Scientist: The starting design is a 68-residue minibinder against a RES domain-containing protein from Bacteroidota.

Target: MDVFRIVQQEIRTRDLSGTGAFKVGGRWNSRGVYMLYTSGNSSLALLENLVHFDRFSVPDKLFLMTLELSDKAPLLLIKDTDYPDHWLQTDQTANRRLGDGWMHANRHLGIRVRSAVNPTDYNYLLNPLFAGFAELVTIKKVTALDLDNRLKGA

Starting design: SFTERDERQIAAALRAARRRRAENNGGPSGPFPFGFDDDDDDDSSSPSFSSDDEFIEWAIAIMREFFS

The two are predicted to dock like this:
């Protein structure tokens, strides 16, 4: 199956380490926990980035990574009853505890969670430390998006 | 393809995200690990928008081209 990730620098289009999440944390991981955030479709991947742009400083290029997950990749699909009660709110403590637990248990290549931005769609939280990660996750292609032409009027 | 209904859904999601940002005292809404790098900003100056509506129209145009 394909999952999608956008990065802002070409050099990062080969980086599947989850180091960005390790450095700053996210909705589902504490600082110091590796996690690679991907989306179940390319439109969601772009939307997840666009909602976080500062209107005073937007990038002029994006790079869409298409990642192929092996059919053998073990995935945990989080049931609606297993989300923390306030997982959509600003306090991420319960979310991060749960996500850190998934990575620490190290039983799955990835975890499927609903997107907080568009809850009818899913994000896939990959564990870069999962045994056989390099065999289970393939960079299928990289597509450059030039945003400069949009700023000059379409 | 990309429809007017899809554009309205995207605009609603963008407005909701920006309302959450305003509720967090106008700062960034915290860490964003979806490939966004917060701690390394030595790039050249990026374009800016004078209003949230202008930014949202631009974001919809980007989504439309990407998925047309």
């Amino acid at each position: 199956m394909d999952v999608f990730r956008i990065v802002q620098q070409e050099i990062r289009t080969r980086d599947l380490s989850g180091t960005g999440a390790f450095k700053v944390g996210g909705r589902w991981n504490s600082r110091g926990v590796y996690m690679l955030y991907t989306s179940g479709n390319s439109s969601l991947a772009l939307l997840e980035n666009l909602v976080h742009f500062d209107r005073f400083s937007v990038p002029d290029k994006l790079f869409l990574m298409t990642l192929e997950l092996s059919d053998k990749a073990p995935l945990l699909l989080i049931k609606d009853t297993d989300y923390p009660d306030h997982w959509l709110q600003t306090d991420q403590t319960a979310n991060r505890r749960l996500g850190d637990g998934w990575m620490h248990a190290n039983r799955h290549l990835g975890i499927r969670v609903r997107s907080a931005v568009n809850p009818t769609d899913y994000n896939y939280l990959l564990n870069p430390l999962f045994a056989g990660f390099a065999e289970l996750v393939t960079i299928k292609k990289v597509t450059a998006l030039d945003l400069d032409n949009r700023l000059k009027g379409a | 393809s990309f429809t007017e209904r899809d554009e309205r859904q995207i605009a609603a999601a963008l407005r909701a995200a920006r309302r959450r940002r305003a509720e967090n005292n106008g700062g960034p809404s915290g860490p964003f690990p979806f490939g966004f790098d917060d701690d390394d900003d030595d790039d050249s100056s990026s374009p800016s928008f004078s209003s949230d509506d202008e930014f949202i129209e631009w974001a919809i145009a980007i989504m439309r081209e990407f998925f047309s």

How does it sit?

Colleague: Its two helices cover a hydrophobic patch around target L46, L47, L50 and V51. The long loop between them lays aromatic rings near target Y37 and E48, then runs alongside target R55 to V58. Every structure and outcome here is a computed prediction, not a measurement.

Scientist: The first round is F34K/G35S/F49E/E65K. F34 packs against target Y37 and E48, G35 grazes target Q8, F49 grips target R55 and V58, and E65 pairs with target R150. Is the change favourable?

Colleague: It is predicted to be neutral, so the starting design remains the reference. The pose shifts: K34 and E49 give up the aromatic packing, while K65 hydrogen-bonds to the backbone of target D146. The rearrangement may offset the losses.

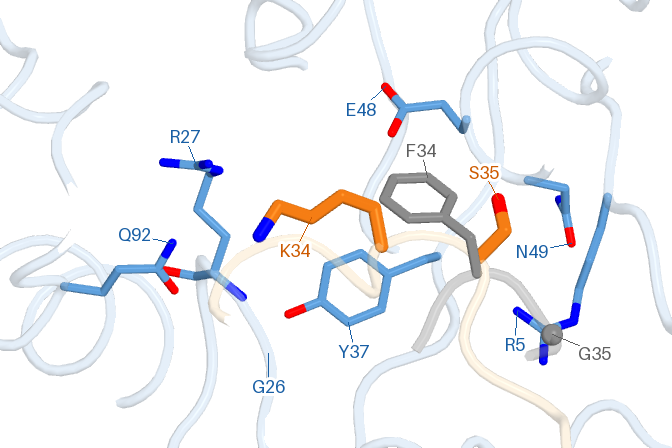
F34K/G35S near target Y37 and E48, with old side chains gray, new ones orange and target residues blue. The close-ups each come from a single predicted structure, whose polar contacts are dashed; some don't hold up in repeat predictions, and the text doesn't count them.

Scientist: F32Y alters a ring resting on target E48, N49 and H52. Does it bind worse than the reference?

Colleague: No, they're comparable in the prediction, and the reference stays. The added hydroxyl allows hydrogen bonding to target E48, but that may merely replace bonds to water.

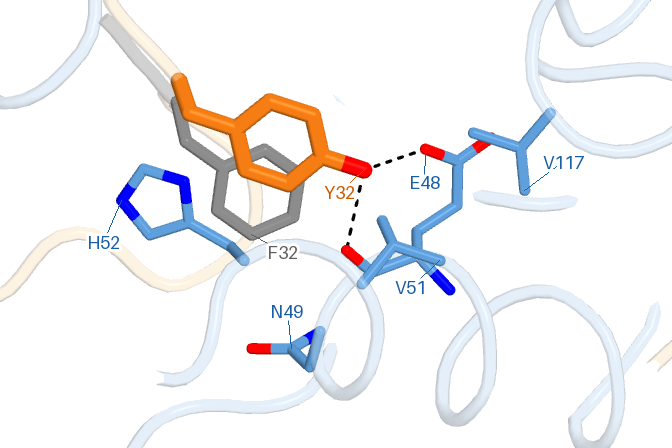
F32Y beside target E48, N49 and H52.

Scientist: In I10T/G30A, I10 brushes target L47 and G30 has no steady partner. Does that cost any binding?

Colleague: No, it gains predicted binding and becomes the reference. Neither new residue adds a contact, though binder A13 now packs against target L47. Perhaps the first helix settles more snugly.

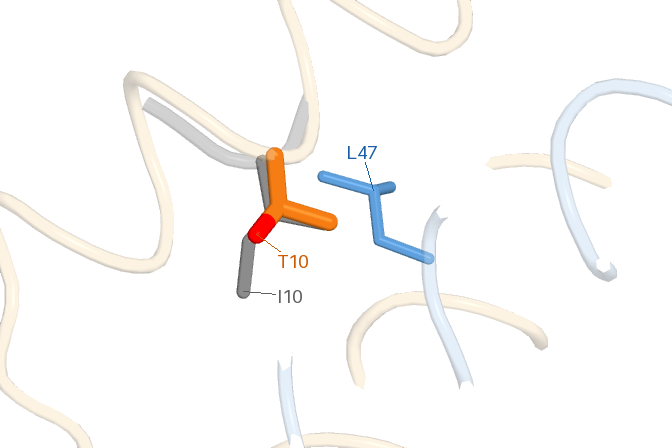
I10T beside target L47.

Scientist: F36Q/F66N replaces rings lying on target Q8 and F53, and on target L145, respectively. Is it favourable?

Colleague: No, it is predicted to be unfavourable and is dropped. No reliable pose emerges. Small polar amides probably cover those surfaces poorly, but either substitution could be responsible.

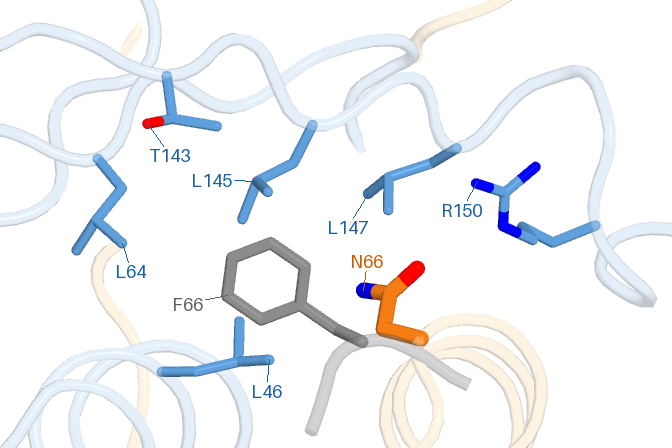
F66N, overlaid on the earlier pose, near target L46, L64 and L145.

Scientist: P47L changes a loop proline that only skims target V58. Is this variant worse?

Colleague: No, it's predicted to be better, and we carry it forward. Binder L47 forms a backbone hydrogen bond with target V58 and packs against target D60, L147 and D148. Unlike proline, leucine has a backbone NH to donate, and its side chain reaches farther. Both likely help.

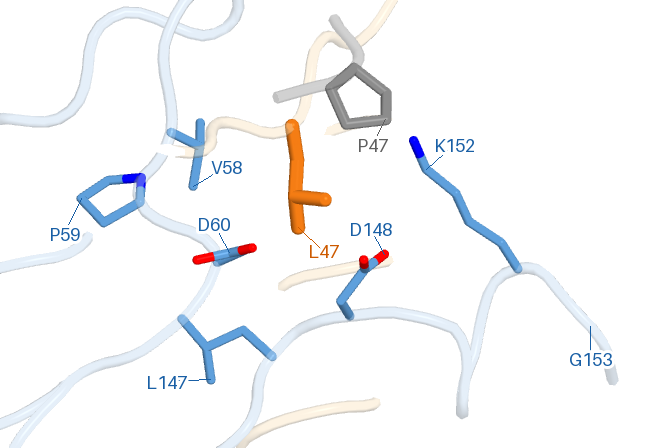
P47L among target V58, D60, L147 and D148.

Scientist: Next is L14P/F34L. L14 sits on target L47, L50 and V51, and F34 on target Y37 and E48. Is there a cost?

Colleague: Yes, much predicted binding is lost, with no dependable pose, so we keep the reference. Position 34 has already tolerated lysine, which casts suspicion on proline disrupting the first helix.

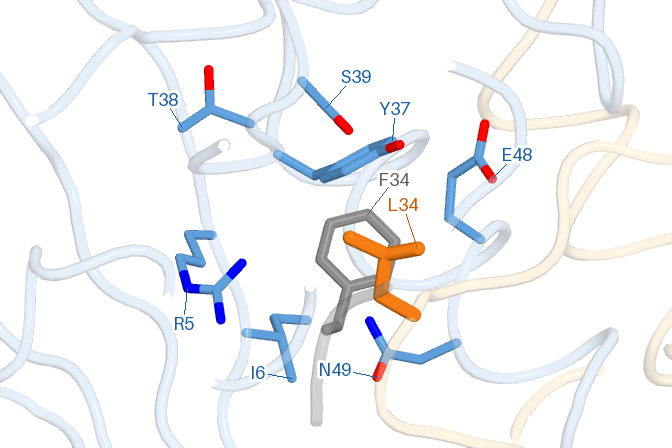
F34L, overlaid on the earlier pose, near target Y37 and E48.

Scientist: What about Q9I/G35A/S48T/F66H? Binder Q9 grazes target N118, G35 has no steady contact, S48 meets target F56, and F66 covers target L145, L147 and R150. Favourable?

Colleague: Yes, the prediction is favourable, making this the reference. I9 packs against target N118, T48 hydrogen-bonds to the backbone of target F56, and H66 keeps target L145 while bonding to the backbone of target D146. These gains may add up, but none is isolated.

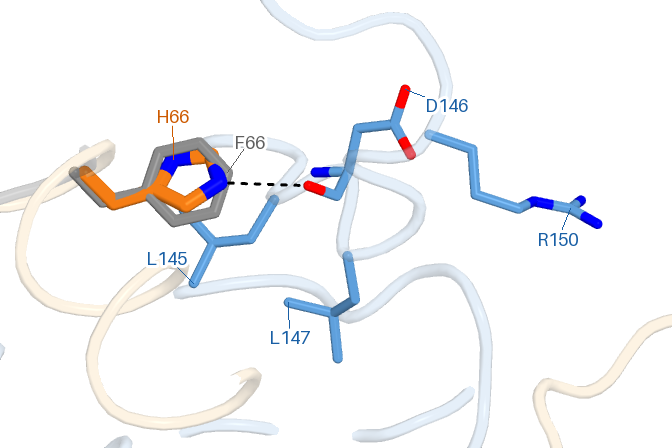
F66H beside target L145, D146 and L147.

Scientist: In L47G/D52I, binder L47 touches target V58, D60, L147 and D148, and D52 makes a salt bridge with target R55. Is it worse?

Colleague: Yes, far worse in the prediction, and it is set aside. G47 retains the backbone bond but loses the packing, and I52 cannot pair with arginine. The backbone bond apparently cannot make up for those side chains.

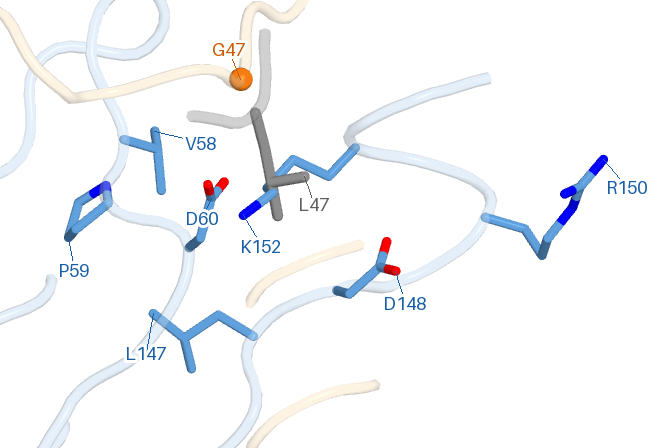
L47G near target V58, D60 and L147.

Scientist: Take F32L/F34Q/D42P. F32 contacts target E48, N49 and H52, F34 contacts target Y37, T38, E48 and N123, and D42 has no regular partner. Does it cost anything?

Colleague: No, predicted binding holds, and the reference stands. L32 and Q34 make only glancing contacts, suggesting that the rings contribute less than their packing implies.

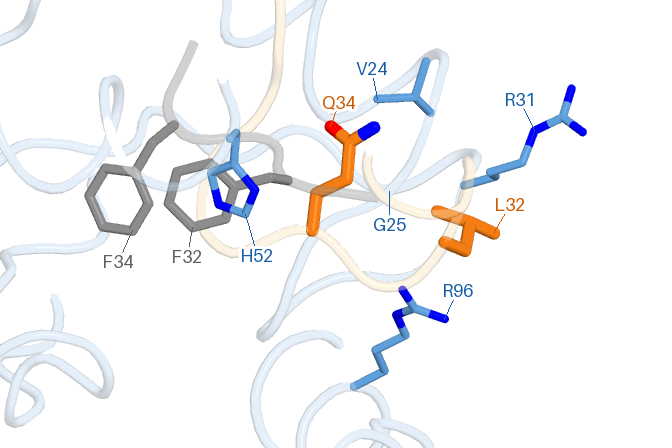
F32L/F34Q, with the old binder overlaid on the new pose, near target V24, H52 and R96.

Scientist: Then F36N/D37H/D39I/F55P. F36 rests on target V24, D37 hydrogen-bonds to target Q9, D39 brushes it, and F55 packs against target F53, R55 and V58. Is that favourable?

Colleague: No, it is predicted to be strongly unfavourable, without a trustworthy pose, and is discarded. F55P is a plausible culprit, removing a ring and putting proline in the second helix, though the others may contribute.

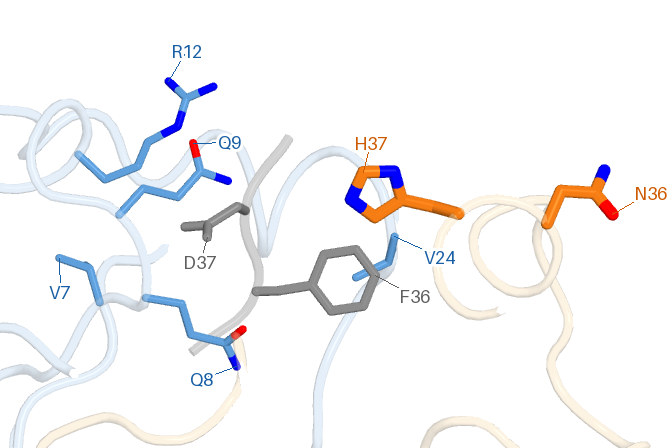
F36N/D37H, overlaid on the earlier pose, near target Q9 and V24.

Scientist: In P31A/D37E/T48V/F67T, P31 touches target V24, D37 bonds to target Q9, T48 bonds to target F56, and F67 covers target S42, S43 and L46. Worse?

Colleague: No, they're modelled as comparable, so the reference is unchanged. V48 keeps its packing without the hydrogen bond, A31 meets target Q92, and T67 hydrogen-bonds to target S43. Losses and gains seem to balance.

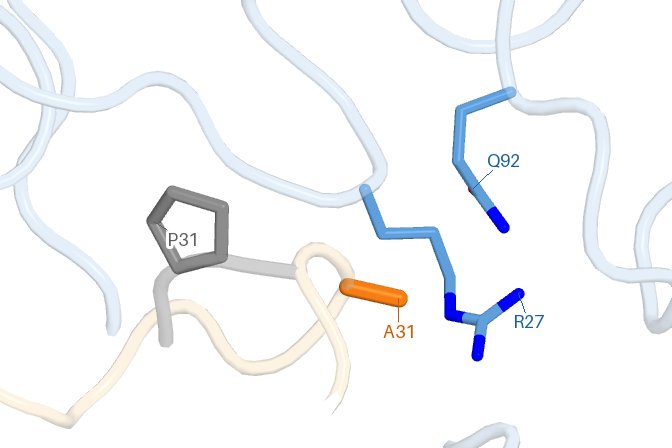
P31A, with the old binder overlaid on the new pose, near target R27 and Q92.

Scientist: D39E/E65I changes residues that lightly touch target Q9, and target N149 and K152, respectively. Any cost?

Colleague: Yes, a large predicted loss, with no credible pose, so it goes no further. Such faint contacts don't explain the result.

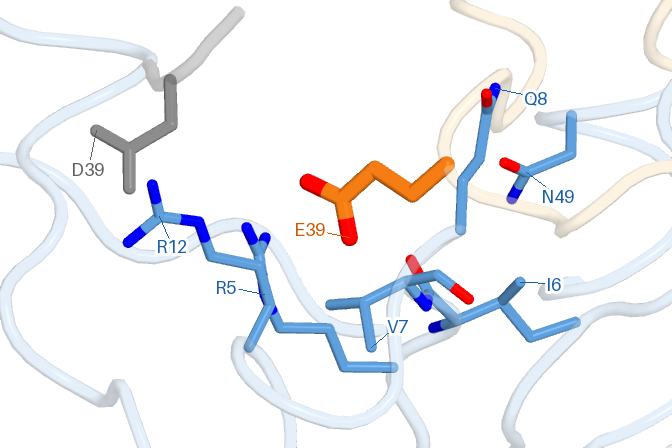
D39E, overlaid on the earlier pose, near target Q8 and R12.

Scientist: Consider L14F/D43L/F49W. L14 sits on target L47, L50 and V51, D43 has no steady contact, and F49 lies along target R55 and V58. Favourable?

Colleague: No, markedly unfavourable in the prediction, and we retain the reference. F14 loses target L47, and W49 keeps its backbone bonds but stops packing against target R55. Binder R18 and R21 also lose their hold on target F53 and D54. The bulkier rings may fit poorly.

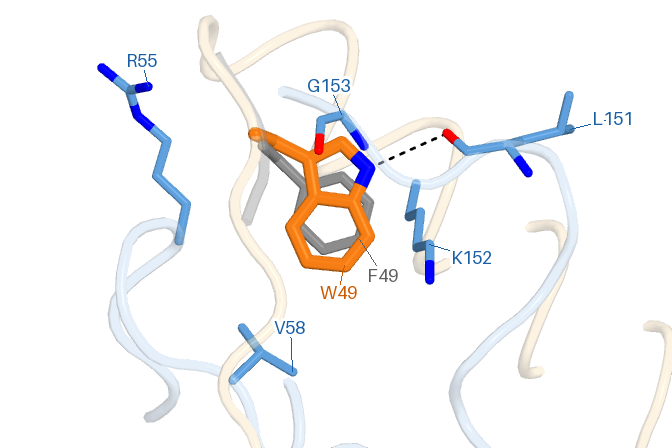
F49W beside target R55, V58 and L151.

Scientist: F32I/F34G replaces the rings at target E48, N49 and H52, and around target Y37. Is it worse?

Colleague: No, predicted binding is comparable, and it isn't adopted. I32 still reaches target H52, G34 makes little contact, and binder R21 gains a bond to the backbone of target F53. Again, both rings look dispensable.

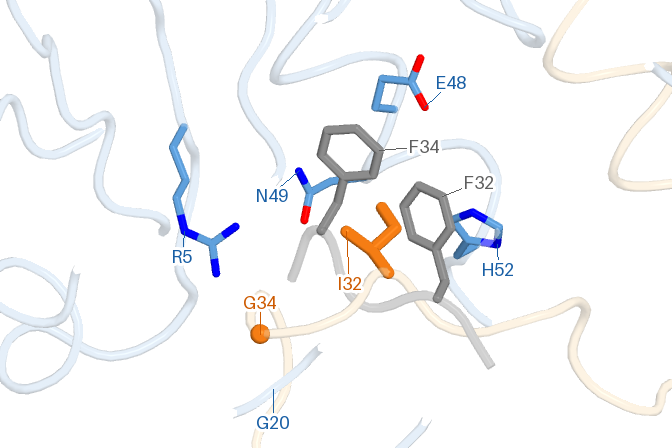
F32I/F34G, with the old binder overlaid on the new pose, near target R5, E48 and H52.

Scientist: Now A13I/D38S/I62A/F67D. A13 meets target L47, D38 pairs with target R12 and K23, I62 touches target L147 and N149, and F67 covers target S42, S43 and L46. Does that cost binding?

Colleague: Yes, the predicted loss is large and the pose uncertain, so the reference remains. Crowding at 13, lost salt bridges, reduced packing at 62 or a charge beside target L46 could each contribute.

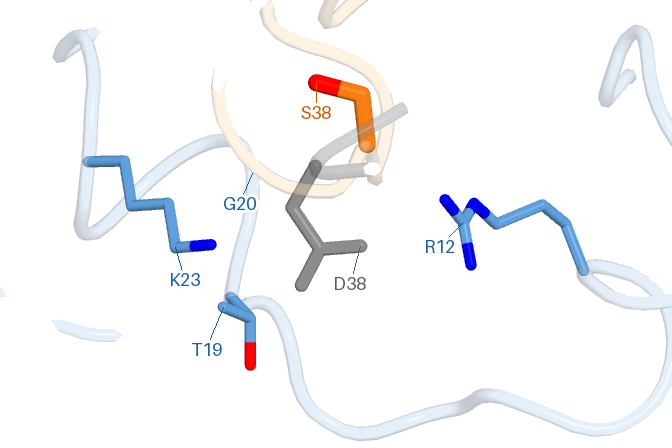
D38S near target R12 and K23.

Scientist: In I62V/H66F/F67M, I62 touches target L147 and N149, H66 meets target L145 and D146, and F67 lies over target S42, S43 and L46. Is it favourable?

Colleague: Yes, it is predicted to be favourable and becomes the reference. F66 now spans target S42, S43, L46, L64 and L145, while V62 and M67 touch less than their predecessors. Slimmer neighbours may let the restored ring settle into this largely hydrophobic site.

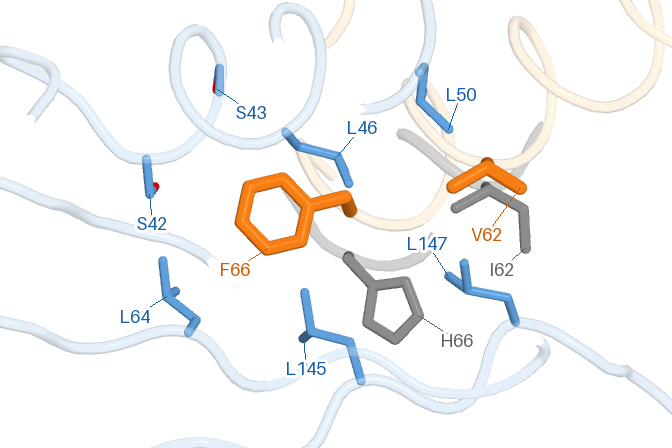
I62V/H66F among target L46, L64, L145 and L147.

Scientist: D39A changes a loop residue with no steady partner. Is it worse?

Colleague: No, they're comparable as modelled, and we keep the reference. A39 also makes no lasting contact, so the charge here probably matters little.

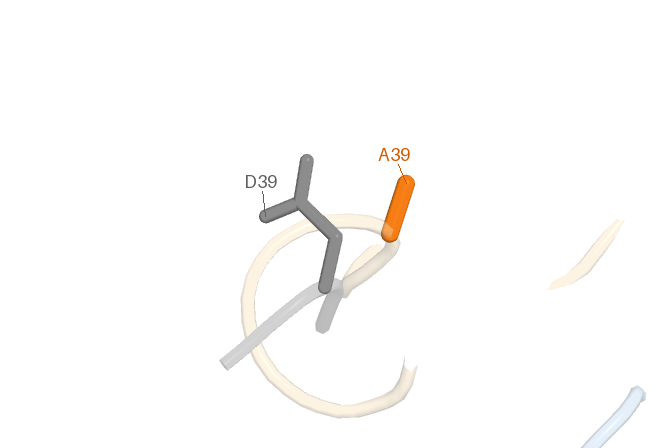
D39A, with no target residue close enough to draw.

Scientist: In R18Q/F32P/P33F/F34M, R18 bonds to the backbone of target V51 and F53. P33 packs against target A21, G26 and Y37, between the rings contacting target E48. Is there a cost?

Colleague: Yes, predicted binding falls sharply, no convincing pose appears, and it is dropped. Since 32 and 34 tolerate other substitutions, I suspect losing R18 or shifting the loop's proline.

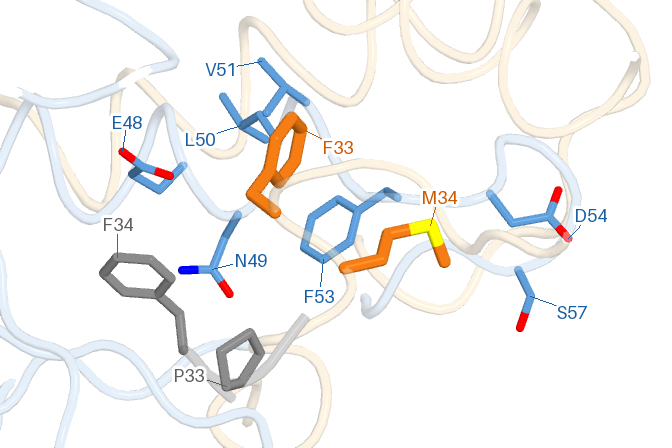
P33F/F34M, overlaid on the earlier pose, near target E48, V51 and F53.

Scientist: Which design is best overall?

Colleague: The one from round sixteen, with a confident interface and far better predicted binding than the start. It carries Q9I/I10T/G30A/G35A/P47L/S48T/I62V/F67M.

Final design: SFTERDERITAAALRAARRRRAENNGGPSAPFPFAFDDDDDDDSSSLTFSSDDEFIEWAIAVMREFMS

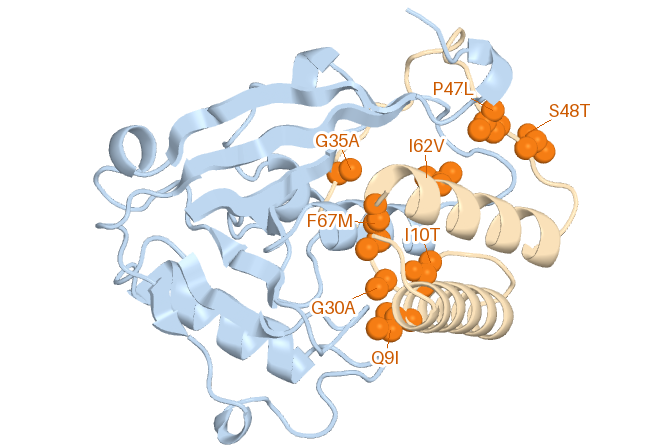
The final complex, with the target pale blue, the binder pale orange and changed side chains as orange spheres.

Scientist: What does this target want from a binder?

Colleague: The predictions favour hydrophobic cover from both helices: binder A13, L14, W58 and M63 over the patch around target L47 and L50, F55 against target F53 and V58, and F66 at target L46, L64 and L145. Binder R18 supplies hydrogen bonds to the target's backbone.

The clearest single gain is leucine at binder 47, combining backbone bonding with packing. Nearby, the predictions favour keeping F49 along target R55 and V58, and acidic D52 opposite that arginine. Binder positions 32 and 34 are permissive.

They argue against prolines in the helices, extra bulk at 13, 14 or 49, and stripping side chains from 47 and 52, though those warnings all come from combined substitutions.